Biochemist: Our target is a putative anti-sigma regulatory factor, a serine/threonine protein kinase from Desulfonatronovibrionaceae, possibly just one domain of it.

Target sequence: MSQPDSRGFSWMQMPARRESLHPIQEFVLKEASVRGMPGDVLQKIELVLEEVLLNIINYAYPETDSGEVQTGCREQDSGDFQIRIMDHGAPFDPLKRPDPDTGRPVQHREVGGLGIHLVKNMADRVEYTRQDGRNILDIVFNAVSSPGHKPAHKDASTSN

Starting 94-residue minibinder: MRELWSKVNIVVEVEGKKIRIFRMLRLEYVKDESLASVLYIAVENLETGEIGYLVWLRYFDPKDGKLREKIVFVKEESELDKVAEKLLKDVGFL

Backbone model:
Amino acid sequence: MSQPDSRGFSWMQMPARRESLHPIQEFVLKEASVRGMPGDVLQKIELVLEEVLLNIINYAYPETDSGEVQTGCREQDSGDFQIRIMDHGAPFDPLKRPDPDTGRPVQHREVGGLGIHLVKNMADRVEYTRQDGRNILDIVFNAVSSPGHKPAHKDASTSN
Amino acid sequence: MRELWSKVNIVVEVEGKKIRIFRMLRLEYVKDESLASVLYIAVENLETGEIGYLVWLRYFDPKDGKLREKIVFVKEESELDKVAEKLLKDVGFL
């Protein structure tokens, strides 16, 4: 049965404020946990959400403290876990923000864009879209990272 | 010796050199209504094999509500908590 893009999502709407970080993380982690995502993936989700949400809180609503963010979760047909984060703020891709303090100590220059690298390497897919006055960020984690599954070891050759 | 270190494998390029991030530990501090996030990040210089650590502080400044960050490099894992404490004190979270 086909549904609009919002079909199958569980949604939470919160103010785009720092106090909303924990409730949003808790909501998404609960949704992921109920779907059997393993603990190491839950940690990745938490870190990715922190980076994305901090940037939305800081940059999406430059003229107001009263903007909102909508966070949705669903399981795709593939079994993958999808997080969708939307806001109605100014056009802002949280994945393309350069490090604003590149003039800081060498360590800052040495790891410029660290948050973006974390998101892109921890999530299996991330896509940003601007549509109908909304920033839309989709973040996907593969459900089939079989915990403990390893390629056959050459030295053992006892794989089944 | 931190519990809940997450294993990762992220390669970033810094000044033309490749650095591998292989472990991270997230800590969070709340004071009043303000939030500070501290990440400990274990790094390897892929050209030299040298191991070190970053302490990455992000916080919303209580004075103006803006997101700010600080990053400090240390060579020993045993220095992480001390450096994080100093950074948090400097910005008013401890």

What is the site like?

Structural biologist: It is largely helical, with the target's acidic Glu46, Glu50 and Glu51 alongside its hydrophobic Leu47, Leu54, Leu114 and Leu118. The binder meets it mainly with β-strands. Every structure and outcome here is a computed prediction, with no binding measurements behind it.

Biochemist: True or false: p.Ile10Phe + p.Trp56His is predicted to weaken the starting binder.

Structural biologist: False; predicted binding barely shifts, so the start remains the current lead. Binder Phe10 keeps target Met122 and trades Asn121 for Lys44. Binder Trp56 lies against target Leu114, Gly115 and Leu118, whereas histidine only grazes Gly115. The contacts don't explain why that loss is tolerated.

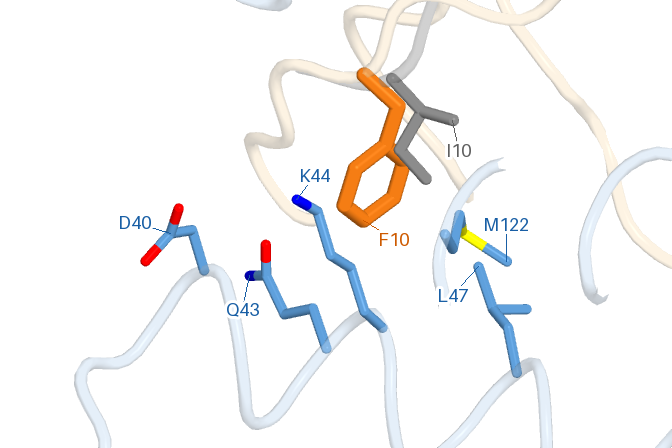
The p.Ile10Phe site near target Lys44 and Met122, with the old side chain gray, the new one orange and target residues blue. Here and below, any dashes link polar atoms that lie close in one sampled model; a bond that most other predictions lack is treated as absent in the text.

Biochemist: What does p.Val14Trp do to the modelled strength of the complex?

Structural biologist: It strengthens it, and this candidate becomes the current lead. On the binder's second strand, Val14 touches target Glu110, while tryptophan reaches target Leu114. A broad ring plausibly buries more hydrophobic surface there.

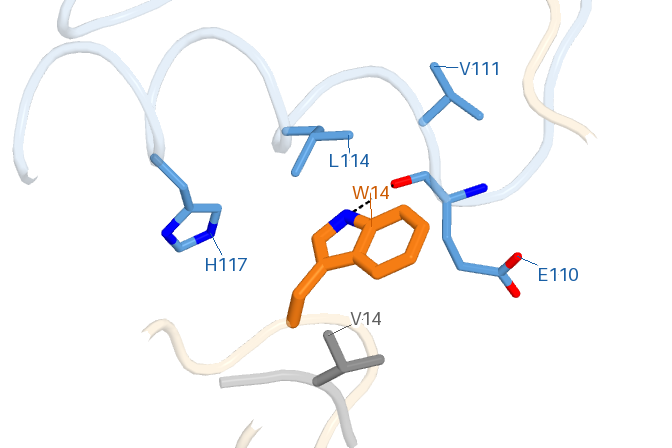
The p.Val14Trp site with target Glu110 and Leu114.

Biochemist: What's the predicted binding outcome of p.Ser6Thr + p.Arg58Glu?

Structural biologist: A large reduction, so we discard it. In the current lead, binder Ser6 hydrogen-bonds to target Gln43, and binder Arg58 forms salt bridges with target Glu50 and Glu51. The candidate has no reliable placement. Repulsion between glutamates is the likely cause, though neither mutation is tested alone.

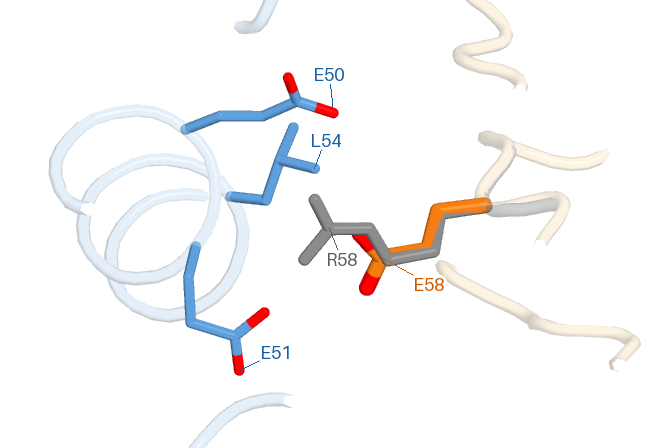
The p.Arg58Glu site, laid onto the earlier pose, with target Glu50, Glu51 and Leu54.

Biochemist: Claim: p.Ser34Gln + p.Phe60Gln and the current lead are predicted to bind about equally. True or false?

Structural biologist: False; the candidate is modelled to bind far worse and is dropped. Binder Ser34, in a loop, only brushes target Arg18, but binder Phe60 rests on target Arg18, Leu54 and Ile57. Neither glutamine keeps a steady contact, and the binder shifts. Losing the ring from that hydrophobic patch probably matters more.

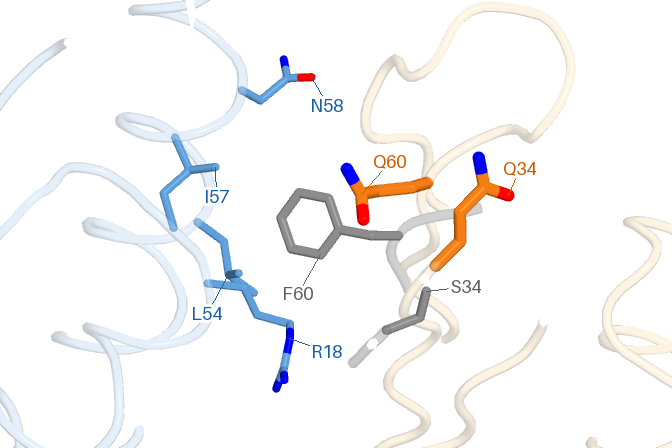
The p.Ser34Gln + p.Phe60Gln sites with target Arg18, Leu54 and Ile57.

Biochemist: True or false: p.Trp14His + p.Glu28Asp weakens predicted binding.

Structural biologist: True, so the current lead stays. The binder moves, and its His14 loses target Leu114, just skimming Val106 and Glu110. Binder Glu28 hydrogen-bonds to target His22, while the shorter aspartate loses that bond and sits near the like charge of target Glu50. Either could hurt.

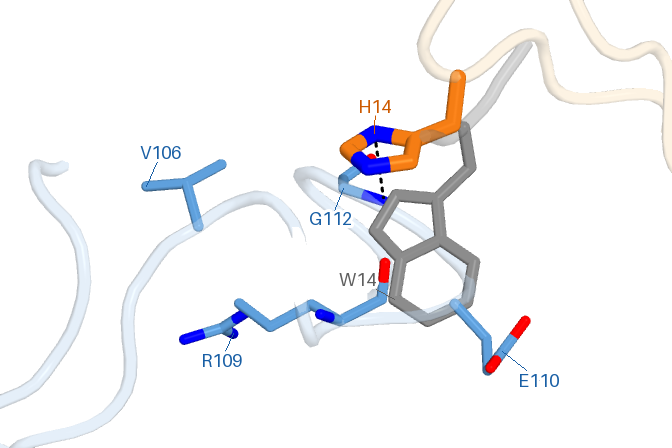
The p.Trp14His site with target Val106 and Glu110.

Biochemist: What does p.Trp56Tyr + p.Glu69Arg do to the complex's computed strength?

Structural biologist: It strengthens it, and both are carried forward. Binder Tyr56 gives up tryptophan's leucine contacts in this model but hydrogen-bonds to target Glu51. On the next strand, binder Glu69 hardly touches target Val111, whereas arginine forms a salt bridge with Glu51 and a hydrogen bond with target Asn55. Both donors seem suited to that carboxylate.

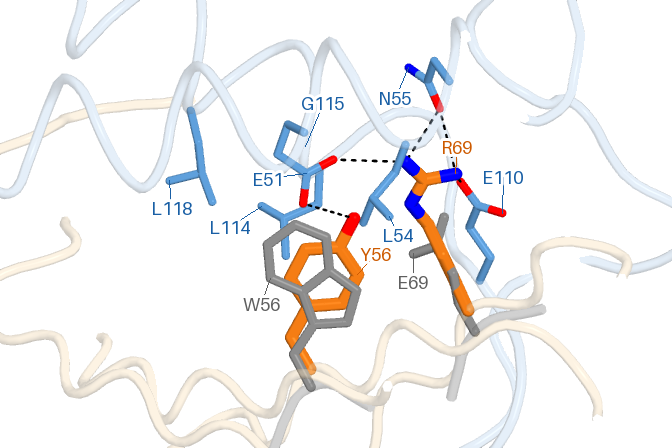
The p.Trp56Tyr + p.Glu69Arg sites with target Glu51, Asn55 and Gly115.

Biochemist: What's the expected binding outcome of p.Glu33Gln + p.Arg69Met?

Structural biologist: A reduction, so neither is kept. Binder Met69 leans on target Val111 but cannot replace arginine's bonds to Glu51 and Asn55. In a binder loop, Gln33 loses a backbone hydrogen bond to target Arg18. Those polar losses apparently outweigh removing a negative charge near target Glu19.

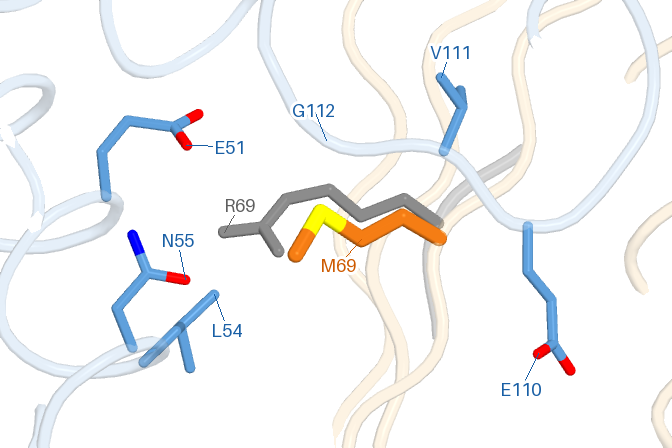
The p.Arg69Met site with target Glu51, Asn55 and Val111.

Biochemist: Claim: p.Ser6Leu + p.Lys31Glu matches the current lead in predicted binding. True or false?

Structural biologist: False; it is predicted to bind better and takes over. On the binder's first strand, Leu6 exchanges serine's hydrogen bond to target Gln43 for packing against Asp40, Gln43 and Lys44, while binder Leu4 gains a backbone bond to Gln43. Binder position 31 has no steady contact either way. Leucine may help by covering the carbon stems of those polar residues, though it isn't isolated.

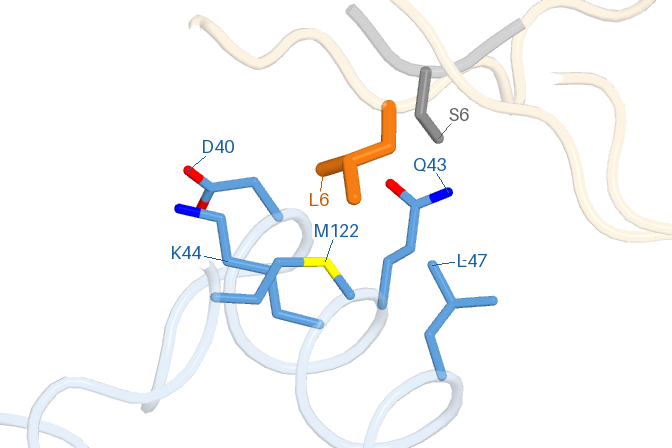
The p.Ser6Leu site with target Asp40, Gln43 and Lys44.

Biochemist: True or false: p.Glu15Gln + p.Lys70Glu makes a weaker binder in the model.

Structural biologist: False; predicted binding hardly moves, and we keep the current lead. Binder loop residue 15 goes from touching target Glu110 to brushing Val111. Binder Glu70 forms a salt bridge with target Arg104, where lysine has no steady partner. An exposed ion pair may gain little in competition with water.

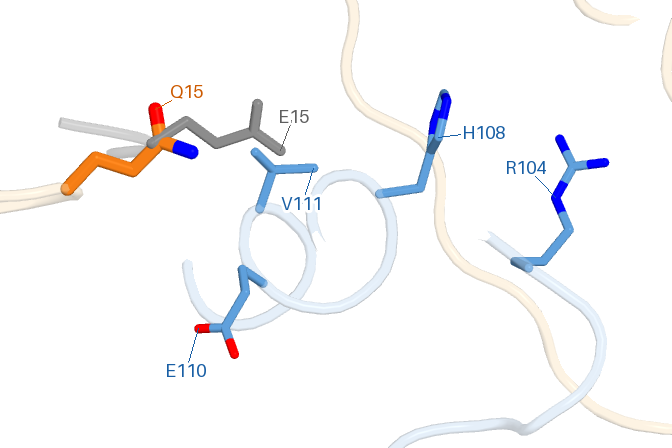
The p.Glu15Gln site with target Glu110 and Val111.

Biochemist: What does p.Val12His + p.Ser37Arg do to predicted binding strength?

Structural biologist: Nothing notable, so neither is adopted. Binder His12 adds target Leu114 to valine's contact with His117. Binder Arg37 turns serine's hydrogen bond with target Glu50 into a salt bridge. But the pose shifts, binder Trp14 leaves Leu114 and binder Leu4 loses its bond to Gln43, so gains and losses may cancel.

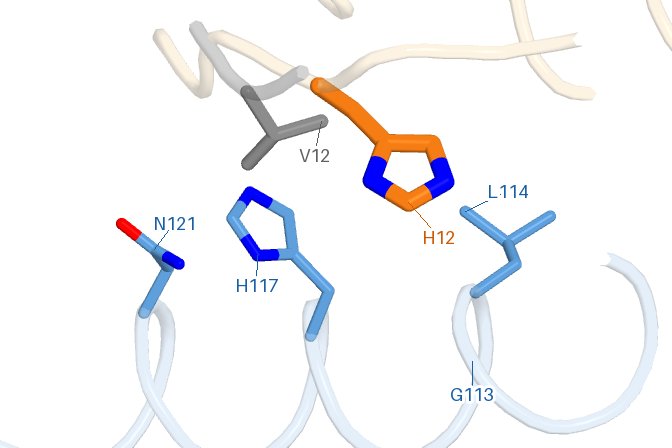
The p.Val12His site with target Leu114 and His117.

Biochemist: What's the computed binding outcome of p.Leu54His + p.Tyr56Ser?

Structural biologist: A reduction, and we set it aside. The binder's position 54 only skims target Leu114 with either residue. Binder Ser56 loses tyrosine's hydrogen bond to target Glu51 and its packing on Glu51 and Gly115. Serine keeps a hydroxyl but probably lacks the reach.

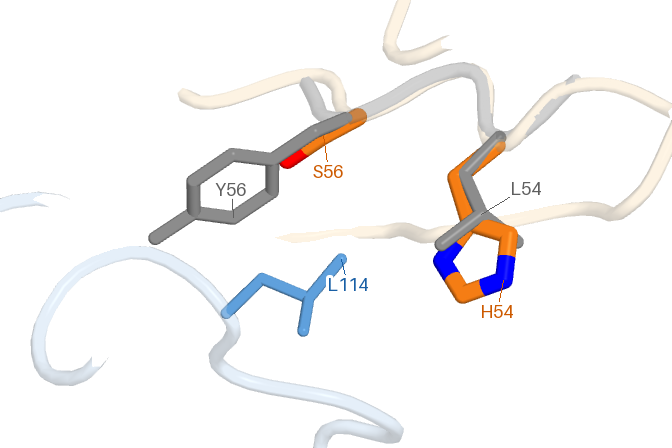
The p.Leu54His + p.Tyr56Ser sites with target Leu114.

Biochemist: Claim: p.Trp5Arg + p.Leu35Phe and the current lead bind about equally in the model. True or false?

Structural biologist: False; the candidate is predicted to bind better and becomes the current lead. Binder Trp5 scarcely meets target Gln43, and arginine has no steady contact. On the fourth strand, binder Leu35 touches target Leu21, while phenylalanine spans Arg18, Leu21 and Leu54. The ring may fill that patch better, but the binder also resettles, its Tyr29 reaching target His22 and its Trp14 leaving Leu114, so the credit is uncertain.

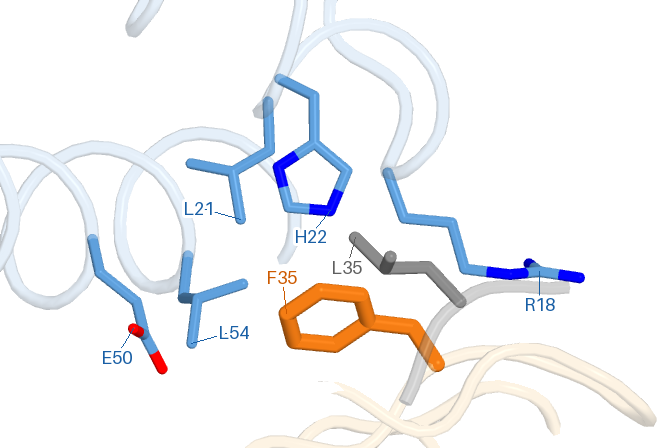
The p.Leu35Phe site with target Arg18, Leu21 and Leu54.

Biochemist: True or false: p.Tyr56His + p.Leu67Met is expected to weaken binding.

Structural biologist: True, and it is dropped. Binder Tyr56 now packs against target Leu114 and Leu118 while bonding to Glu51; histidine loses the bond and only grazes the leucines. Binder Met67 keeps leucine's contacts with target Leu54 and Asn58 and adds Asn55. I suspect the lost tyrosine bond, since histidine was tolerated earlier in place of tryptophan, which lacked it.

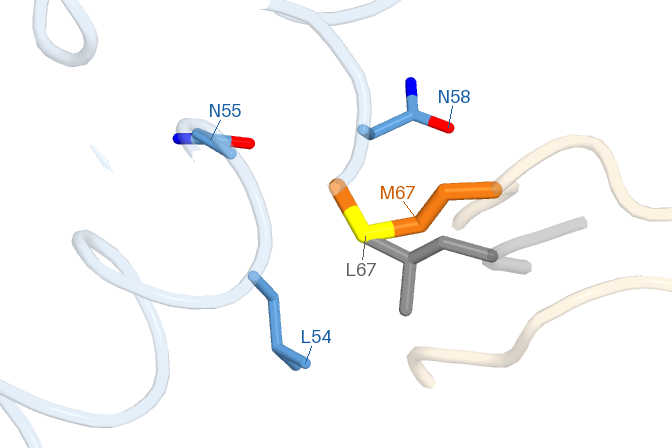
The p.Leu67Met site with target Leu54, Asn55 and Asn58.

Biochemist: What does p.Val11Leu + p.Gly65Ser do to the modelled strength of the complex?

Structural biologist: Nothing notable, so the current lead stands. Binder Val11 has no steady contact, and Leu11 bonds to target His117 through its backbone, which needs no particular side chain. Binder Ser65 brushes target Asn58, as glycine does, and also Arg18. Both side chains look peripheral.

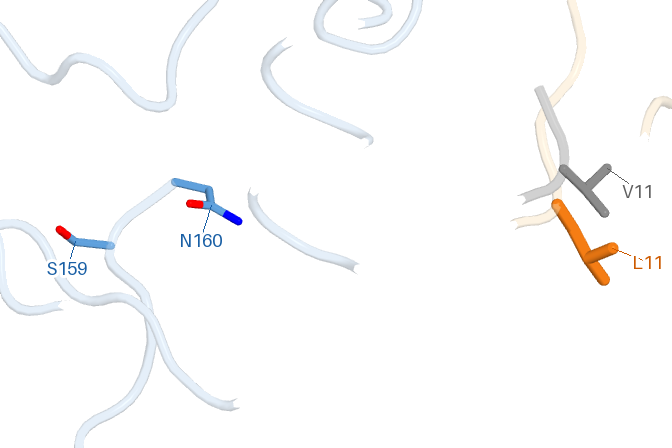
The p.Val11Leu site with target Ser159 and Asn160.

Biochemist: What's the predicted binding outcome of p.Leu4Gln + p.Ser37Gln?

Structural biologist: A large reduction, so both are rejected. Binder Gln4 gains a hydrogen bond to target Glu46 but loses leucine's packing on Leu47 and its backbone bond to Gln43. Binder Gln37 touches target Glu50 without serine's hydrogen bond, and binder Tyr29 loses its own bond to Glu50. Uncovering a leucine and leaving a carboxylate short of partners could both be costly.

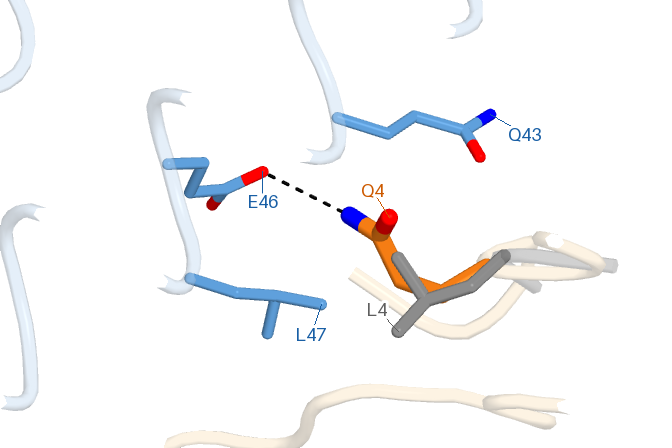
The p.Leu4Gln site with target Gln43, Glu46 and Leu47.

Biochemist: Claim: p.Val11Pro + p.Met24Ile and the current lead have about equal predicted binding. True or false?

Structural biologist: True, and the current lead is retained. Binder Pro11 makes a backbone bond to target His117, which valine lacks. On the third strand, binder Ile24 keeps methionine's contact with target Leu47 and swaps Leu118 for Met122, apparently an even hydrophobic trade.

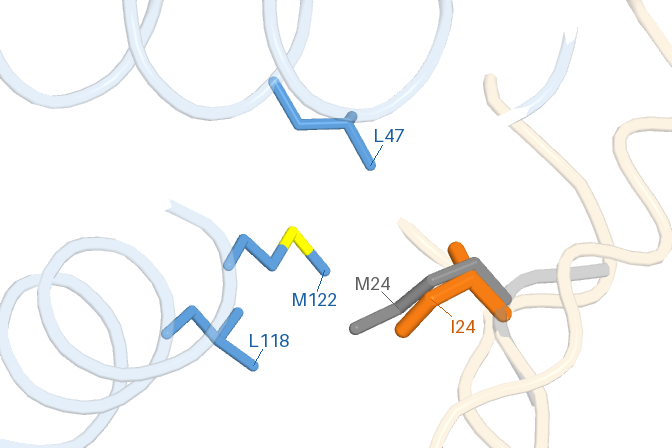
The p.Met24Ile site with target Leu47, Leu118 and Met122.

Biochemist: Which design is best overall?

Structural biologist: The one carrying p.Trp5Arg + p.Ser6Leu + p.Val14Trp + p.Lys31Glu + p.Leu35Phe + p.Trp56Tyr + p.Glu69Arg. It is predicted to bind far better than the start, with a confidently modelled interface.

Its sequence: MRELRLKVNIVVEWEGKKIRIFRMLRLEYVEDESFASVLYIAVENLETGEIGYLVYLRYFDPKDGKLRRKIVFVKEESELDKVAEKLLKDVGFL

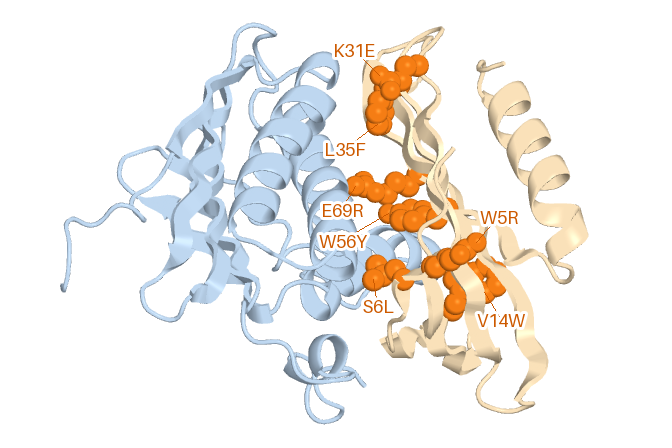
The whole final complex, with the target pale blue, the binder pale orange and side chains that differ from the start as orange spheres.

Biochemist: So what does this target want from a binder?

Structural biologist: The predictions favor positive charges and hydrogen-bond donors at its acidic center: binder Arg58 for target Glu50 and Glu51, Tyr56 and Arg69 for Glu51, and Tyr29 and Ser37 for Glu50. Around that they favor hydrophobic packing, with binder Phe35 and Phe60 over target Arg18 and Leu54, Leu4 on target Leu47, and Leu6 along target Asp40, Gln43 and Lys44. Binder Trp14, which ends up against target Glu110, is the only gain shown by a single mutation.

The other lessons come from pairs and are less certain. On the binder, the predictions argue against glutamate at 58, methionine at 69, glutamine at 4 or 60, and trading Tyr56 for something smaller. Extra contacts at the rim bring little predicted benefit.